# Recognizing a helical surface on an ArsR family regulator

A surface that mixes hydrocarbon with amides and charged groups poses a double problem. A binder must fit the nonpolar side chains closely enough to displace water, while offering new partners to any polar groups it covers. The site considered here, on an ArsR family transcriptional regulator from the Rhizobium/Agrobacterium group, was such a surface, built mostly from helices.

Target sequence: MNNISLAEQPDFVETSAALLQAMANPARINILIILAEREVSVGPLSELVGLSQSALSQHLAKLRQAGLVSTRREAHTVYYICKSSAVLRILAILSEFYTKRTFFDT

Starting minibinder, 70 residues: SDEKAKELKKLIMKFGDVNNAYQKAKAKAEKSGGKDDKKEAEKLRKARAKVLADILDLMEELEAEAAANS

Structure prediction before any mutation:
Amino acid sequence: MNNISLAEQPDFVETSAALLQAMANPARINILIILAEREVSVGPLSELVGLSQSALSQHLAKLRQAGLVSTRREAHTVYYICKSSAVLRILAILSEFYTKRTFFDT
Amino acid sequence: SDEKAKELKKLIMKFGDVNNAYQKAKAKAEKSGGKDDKKEAEKLRKARAKVLADILDLMEELEAEAAANS
């Protein structure tokens, strides 16, 4: 089956659309790059991506709603991680193009 | 290649735009039931499918390049 035929399969298309819509944001791509490598809690993650914790939490909610990140609780801390194989494939392709953080994104 | 990776990012952003347009056209067709609105929604559904296919094709090209260079 070629990719144009696959791209007309309803379940595949809607799953792909949800993933791509959540990824179609530079901040969320940067978040996913970090979470693909290791678990990170909100405080350290906000510092790594250069966002306020409030802005980061909004992005994480969108990623979690799309199923691209999951959480693990340890004591009083919630850790985020990305284990989505589709996201990891896209990020592997993009990794030479993106740095995890550029200097001044504000 | 670096140029193909930039193109992939561009296609992902384009997919977001086309998907938004499709969702608006689909909602309009469902509300109106009109023949022209349904035709516009179908046109955009196909356009979205085309962009998705282009993304998949480019990902395969880049993955093949990476494998050949490793």

The binder presented two helices. Helix 1 lay against the target from Ala17 to Ile29 and reached its Leu94, Phe97 and Tyr98. Helix 2 met the target's N-terminal region and continued to its Arg89, Ile90 and Ile93. Each step made one or two substitutions in the incumbent, the best design up to that point. All structures and effects on binding were computed with a model, and none was measured.

## Along the two helices

Carrying R48K/M59F, the binder of the first step was predicted to attach far less firmly than the starting design. On helix 2, Arg48 had formed a salt bridge with the target's Glu14, while Met59 rested against its Arg89, Ile90 and Ile93. Lysine keeps the charge with less reach, and phenylalanine replaces a flexible chain with a rigid ring. Either could have spoiled the fit, but the variant had no reliable modelled position on the target.

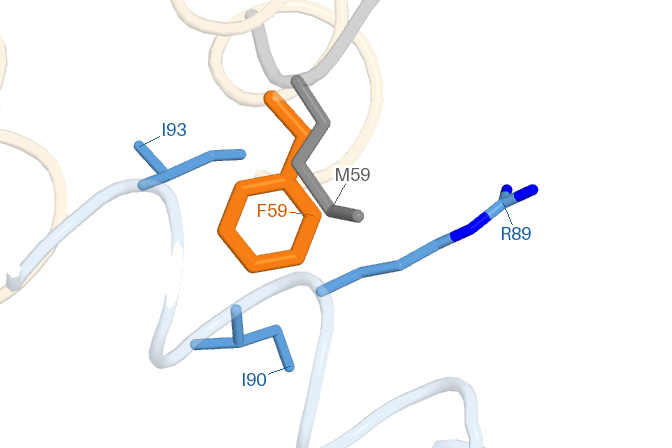
M59F beside target Arg89, Ile90 and Ile93, with the old side chain gray, the new one orange and the target's residues blue. Each close-up shows one of several predicted models, with close polar atoms joined by dashes; only those that persist from model to model count as bonds in the text.

The computed effect of D2E/A53I on binding was strongly favorable, and this variant became the incumbent. On helix 2, Ala53 had touched the target's Asn3 and Ile4; the larger Ile53 met its Ile4 and Ala7, while binder Ala49 and Leu52 gave up their contacts with Ala7. On helix 1, Asp2 had only grazed target Phe97, whereas Glu2 lay against target Tyr98. Binder Lys6 and Lys9 also gained backbone-mediated hydrogen bonds to target Tyr98 and Phe103, respectively. Better nonpolar coverage by isoleucine was a plausible contribution, although neither substitution was tested alone.

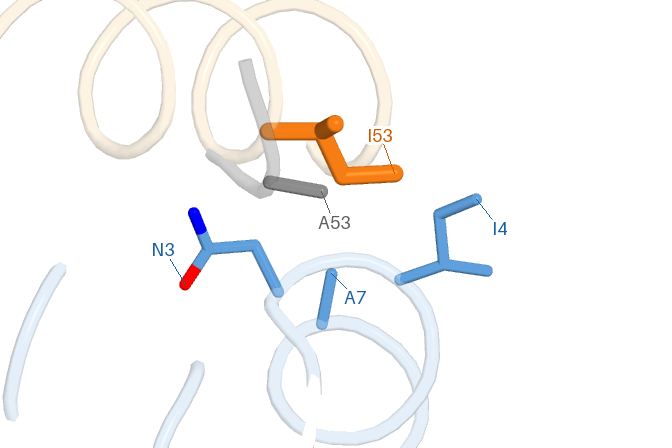
A53I with target Asn3, Ile4 and Ala7.

In the model, the N19S variant seemed to bind far less strongly than the incumbent. Asn19, on helix 1, had made a hydrogen bond to the target's Gln21. Serine can also form hydrogen bonds, but its shorter side chain may have been unable to span the gap. No trustworthy complex emerged to confirm this.

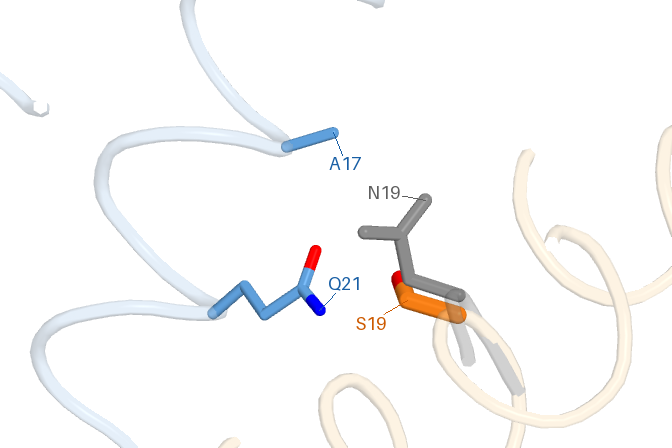
N19S near target Ala17 and Gln21.

With K9L engineered into the binder, the target was expected to find it a much tighter partner. Lys9 of helix 1 had leaned on target Phe103 and formed hydrogen bonds to the backbone of that residue and to both backbone and side chain of target Thr106. Leu9 kept only the contact with Phe103. A nonpolar neighbor apparently suited this ring better, perhaps because a partly buried lysine pays heavily for shedding water. K9L was carried forward.

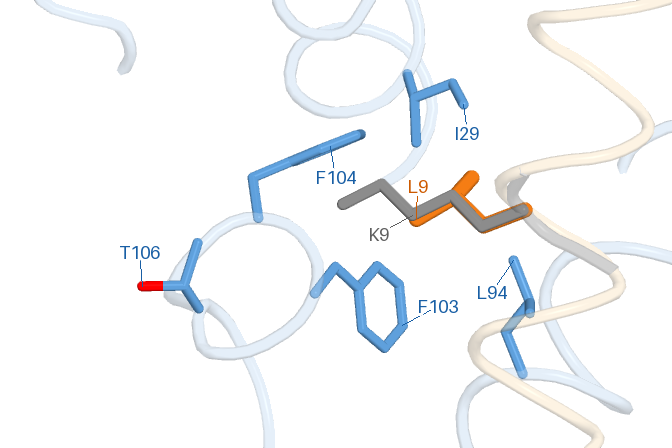
K9L among target Ile29, Leu94, Phe103, Phe104 and Thr106.

## The middle of the interface and its margins

Bearing I12E/E63W, the binder was predicted to hold the target far less firmly. Ile12 of helix 1 had sat among the target's Leu20, Met23 and Ala24, a poor setting for a carboxylate. Glu63 of helix 2 had paired with target Arg89 and touched Ile93 nearby, and tryptophan could not preserve that salt bridge. Both substitutions were therefore suspect, and the variant could not be placed with confidence.

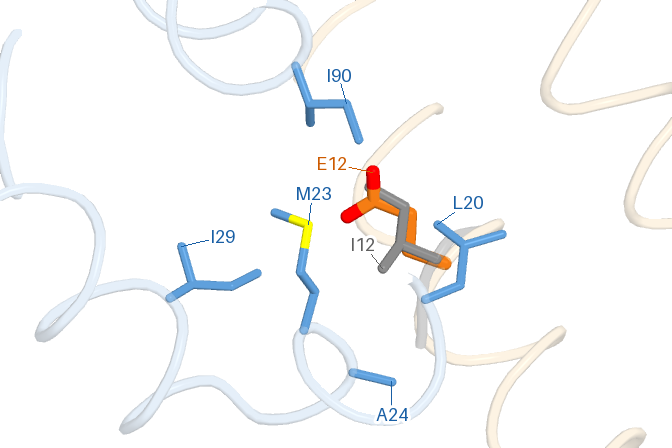
I12E, with the variant laid onto the earlier design's pose, among target Leu20, Met23, Ala24, Ile29 and Ile90.

The modelled effect of E2R was about neutral, and the incumbent stayed. Glu2, at the start of helix 1, now only brushed the target's Phe97 and Tyr98. Arg2 settled against that tyrosine, while binder Ala66 lost touch with target Phe97. Tolerance of a charge reversal suggested that the sign of the charge mattered little at this edge.

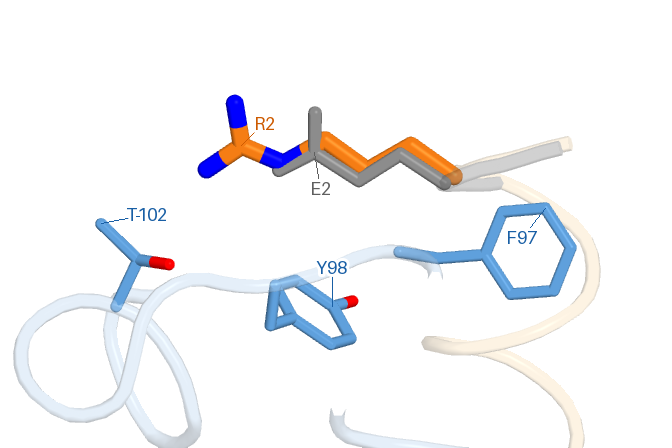
E2R beside target Phe97, Tyr98 and Thr102.

The I12L variant appeared, by prediction, to bind much less strongly than the incumbent. Leucine matches isoleucine in size and nonpolar character but branches one carbon farther from the backbone. The target patch of Leu20, Met23 and Ala24 thus seemed to select for shape as well as hydrophobicity, though the variant's placement was too uncertain to reveal a specific clash.

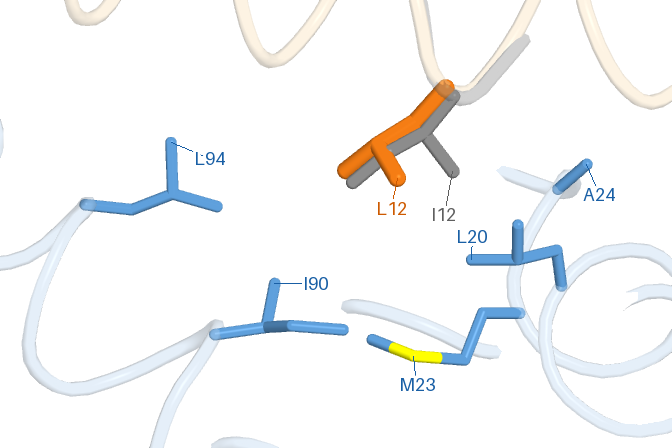
I12L with target Leu20, Met23, Ala24, Ile90 and Leu94.

Once F15A/E60R was introduced, the target was predicted to find the binder a far looser partner. Phe15 of helix 1 had covered target Ala17 and Leu20, but Ala15 reached only the leucine. On helix 2, Arg60 kept the hydrogen bond that Glu60 had made to target Asn3 and also lay against it. Among other shifts, binder Asn19 and Arg48 picked up target Ala17, while binder Ile12 lost target Met23 and binder Asn20 lost its bond to target Gln21. Removing the ring was a likely cost, but the charge reversal could have contributed.

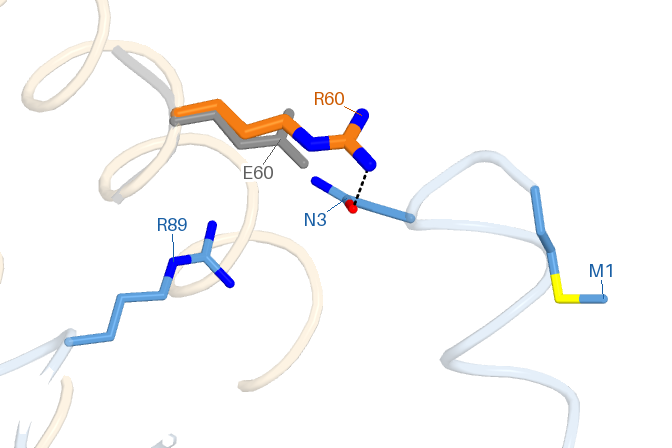
E60R near target Met1, Asn3 and Arg89.

Carrying L9W/E60L, the binder was expected to attach far more weakly, and no dependable bound arrangement was found. Tryptophan may have been too bulky for the place where Leu9 met target Phe103. Leucine at binder position 60, for its part, had no polar group to replace the glutamate's hydrogen bond to target Asn3.

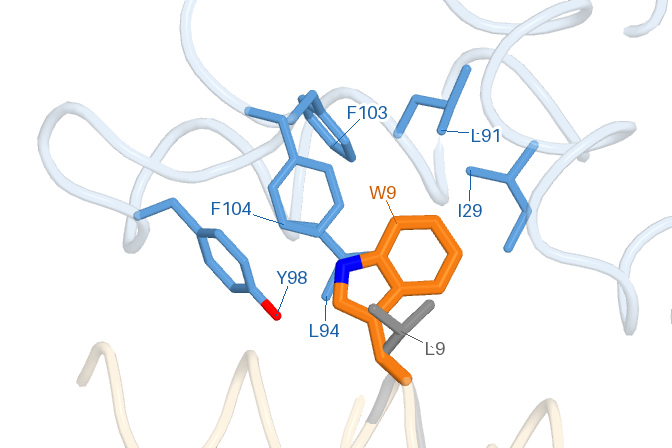
L9W among target Ile29, Leu91, Leu94, Tyr98, Phe103 and Phe104.

The predicted effect of N19Q/I53L was severely detrimental, conservative as both substitutions were. Gln19 still touched target Gln21 but lacked the hydrogen bond made by Asn19, although binder Gln23 acquired one to the same partner. Leu53 contacted the target's Asn3 and Ile4, abandoning the Ala7 that Ile53 had covered. Side-chain length and branching may both have mattered, in proportions this step could not resolve.

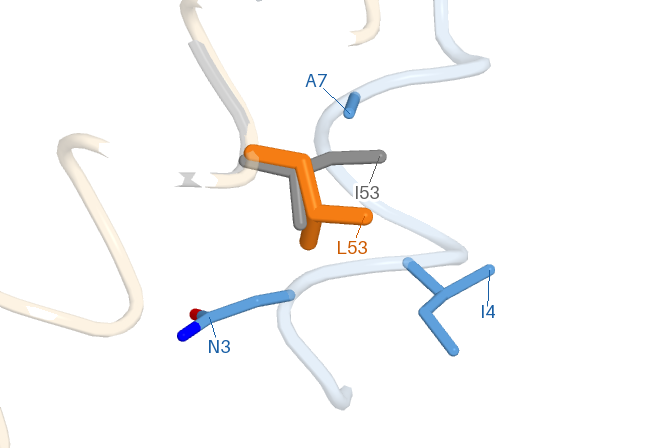
I53L beside target Asn3, Ile4 and Ala7.

## The contact face of helix 2

The E63V variant seemed, as modelled, to bind less strongly than the incumbent. Val63 preserved the contact with target Ile93 but gave up the salt bridge to target Arg89, which also parted from binder Met59. Because this substitution stood alone, it suggested that the glutamate's charge or reach supplied something that a short hydrocarbon group could not.

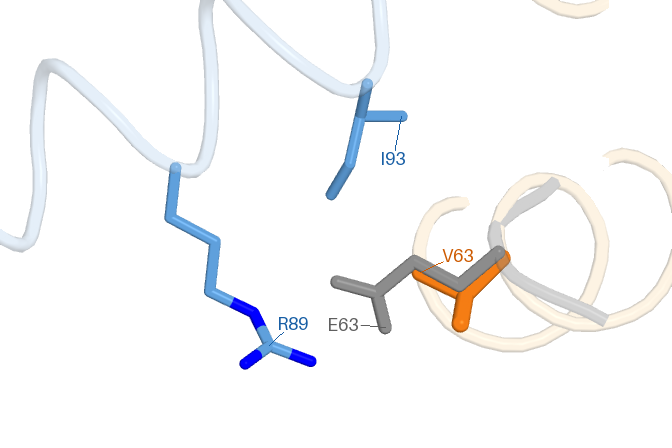
E63V with target Arg89 and Ile93.

With L52Y/L62I built in, the binder was computed to be a much looser partner, without a well-defined position on the target. Leu52 had fitted against target Phe12, Val13 and Ser16, where a phenol ring might have been crowded. Leu62 had spanned target Ile93 and Phe97, and isoleucine would have moved bulk closer to the helix backbone. Either change could have been responsible.

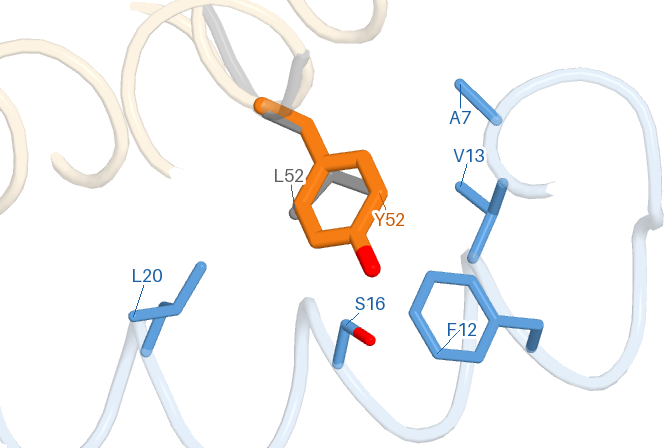
L52Y, with the variant superimposed on the earlier design's pose, near target Ala7, Phe12, Val13, Ser16 and Leu20.

Bearing L62I/E63M, the binder was predicted to attach far less firmly, and its contacts could not be reliably assigned. Methionine offered no charge to replace the pairing of Glu63 with target Arg89, while Ile62 may have fitted target Ile93 and Phe97 less well than leucine. L62I had now appeared in two unfavorable variants, but each time with a companion that could explain the loss.

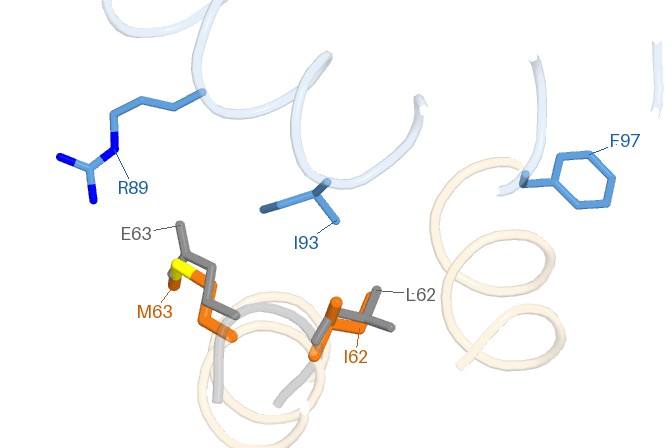
L62I/E63M beside target Arg89, Ile93 and Phe97.

The effect of L52P on computed binding was strongly detrimental, and no credible complex resulted. Proline lacks the backbone amide hydrogen on which a helix depends. It probably distorted helix 2 as well as removing the leucine surface that had met target Phe12, Val13 and Ser16.

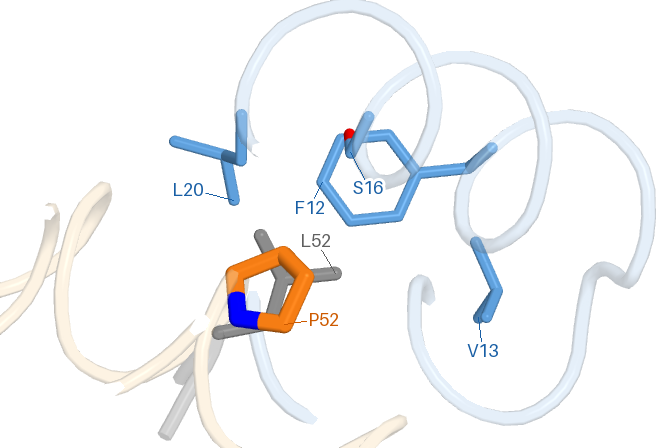
L52P with target Phe12, Val13, Ser16 and Leu20.

## Around the target's C-terminal helix

By prediction, the S1L variant seemed to bind far less strongly than the incumbent. Ser1, in the loop at the binder's N-terminus, had scarcely reached target Phe97, whereas Leu1 rested against it. Leucine beside an aromatic ring is ordinarily a reasonable pairing, and the contacts did not explain the result.

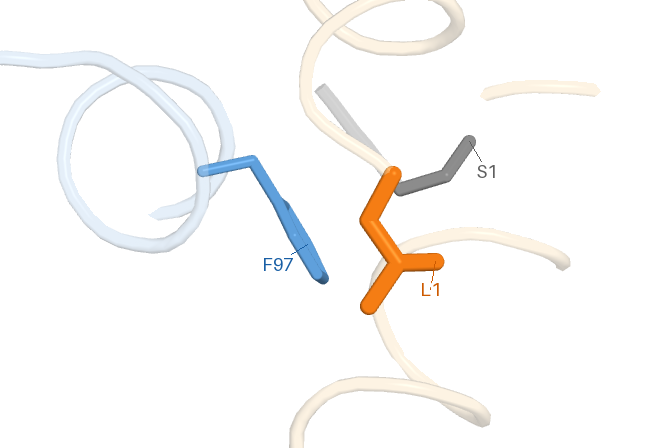
S1L beside target Phe97.

With L8V in helix 1, the target was expected to find the binder a much looser partner. Val8 touched target Leu94, as Leu8 had, and binder Leu9 gained target Tyr98. On the other helix, however, Met59 and Ala66 lost the target's Arg89 and Glu96, respectively. Valine is shorter and less suited to helices than leucine, and may have altered how both helices were seated.

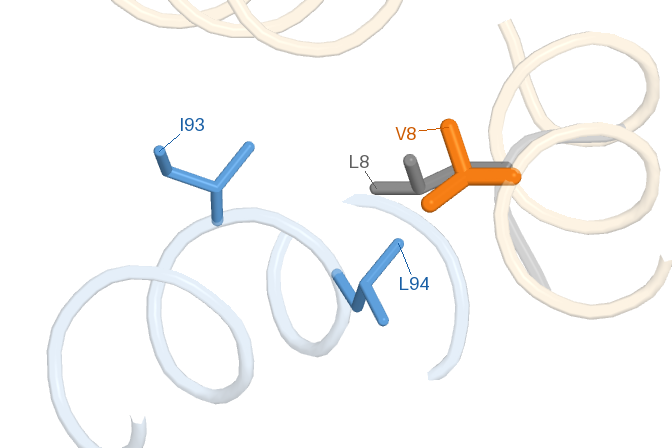
L8V near target Ile93 and Leu94.

Carrying K6F/E63T, the binder was modelled as attaching far less firmly. Lys6 of helix 1 had lain against target Tyr98, whereas Phe6 engaged it through a backbone hydrogen bond. Thr63 made only glancing contact with target Arg89 and Ile93, and the salt bridge was gone. Binder Met59 and Ala66 again lost target Arg89 and Glu96. The result agreed with the cost of E63V, although K6F could have added to it.

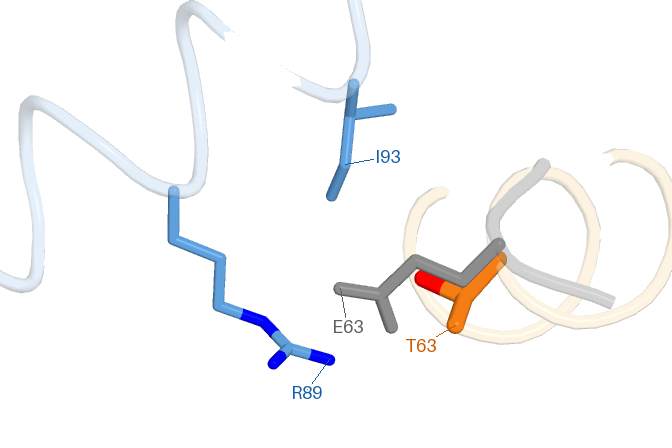
E63T with target Arg89 and Ile93.

The predicted effect of L52F/E65D was highly detrimental and left the binding geometry unresolved. Like tyrosine, phenylalanine may have been too broad for the place of Leu52 against target Phe12, Val13 and Ser16. Farther along helix 2, Glu65 had touched target Phe97, which the shorter aspartate might have missed. The two effects could not be separated.

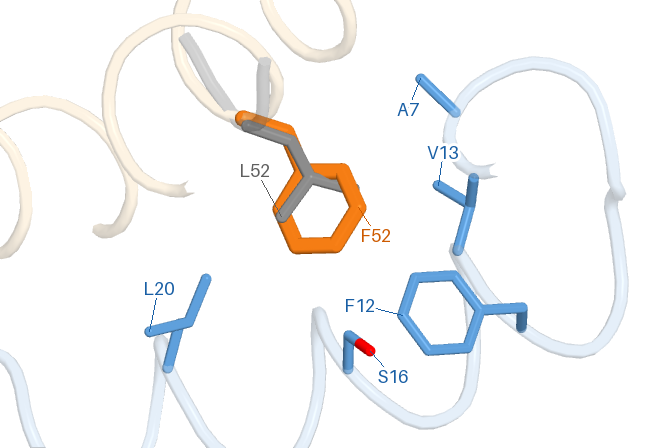
L52F among target Ala7, Phe12, Val13, Ser16 and Leu20.

The N20T/L62A variant appeared in the model to bind more strongly than the incumbent, and replaced it. On helix 1, Thr20 kept the hydrogen bond from Asn20 to target Gln21. On helix 2, Ala62 retained target Ile93 but released Phe97, as did binder Glu65. That ring now met binder Glu2 and Lys6, and binder Ala5 gained target Leu94, while binder Ile12 and Ala66 lost target Leu20 and Glu96, respectively. A smaller residue at position 62 may have let helix 1 close around the ring, but the threonine could equally have contributed.

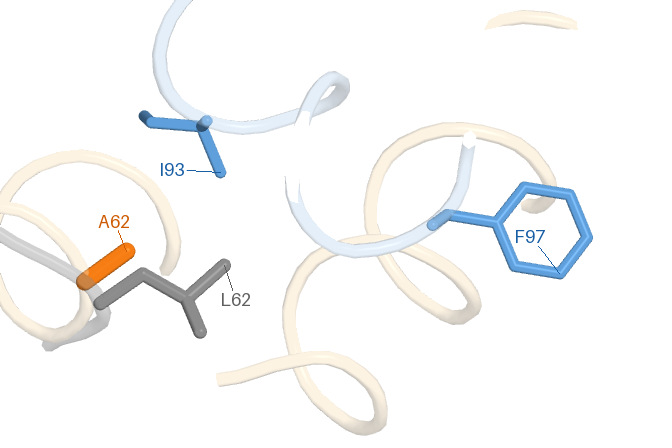
L62A beside target Ile93 and Phe97.

## The interface as a whole

The best design combined D2E/K9L/N20T/A53I/L62A. It was predicted to bind far better than the start, and its interface was modelled with confidence.

Final sequence: SEEKAKELLKLIMKFGDVNTAYQKAKAKAEKSGGKDDKKEAEKLRKARAKVLIDILDLMEEAEAEAAANS

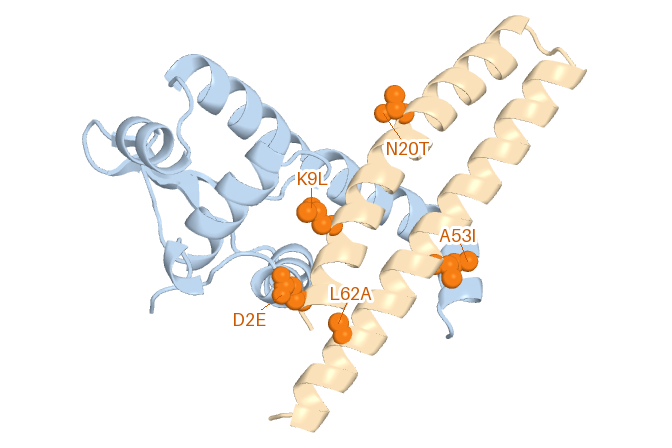
The whole final complex, with the target pale blue, the binder pale orange and the side chains that differ from the start as orange spheres.

The predictions favored closely fitted nonpolar side chains on both binder helices. On helix 1, these were Leu8 against target Ile93 and Leu94, Leu9 beside an aromatic ring (target Phe97 in the final complex), and Ile12 against target Met23 and Ala24. On helix 2, Leu52 met target Val13 and Ser16. Evidence from paired substitutions alone also supported Phe15 over target Ala17 and Leu20, Ile53 against target Ile4 and Ala7, and a flexible Met59 and small Ala62 near target Ile93.

For the target's polar groups, the predictions favored Asn19 opposite its Gln21, accompanied by Thr20, and Glu63 opposite its Arg89. The best design also kept Arg48 paired with target Glu14, and Asp57 and Glu60 bonded to target Asn3. Binder position 2 accepted either charge. The predictions argued against proline at position 52, leucine at position 1, loss of the carboxylate at 63 and, less certainly, large aromatic residues at 9 and 52. They also disfavored the seemingly mild I12L, L8V and N19S, suggesting that this target asked for a particular length and branching as well as the appropriate chemical class.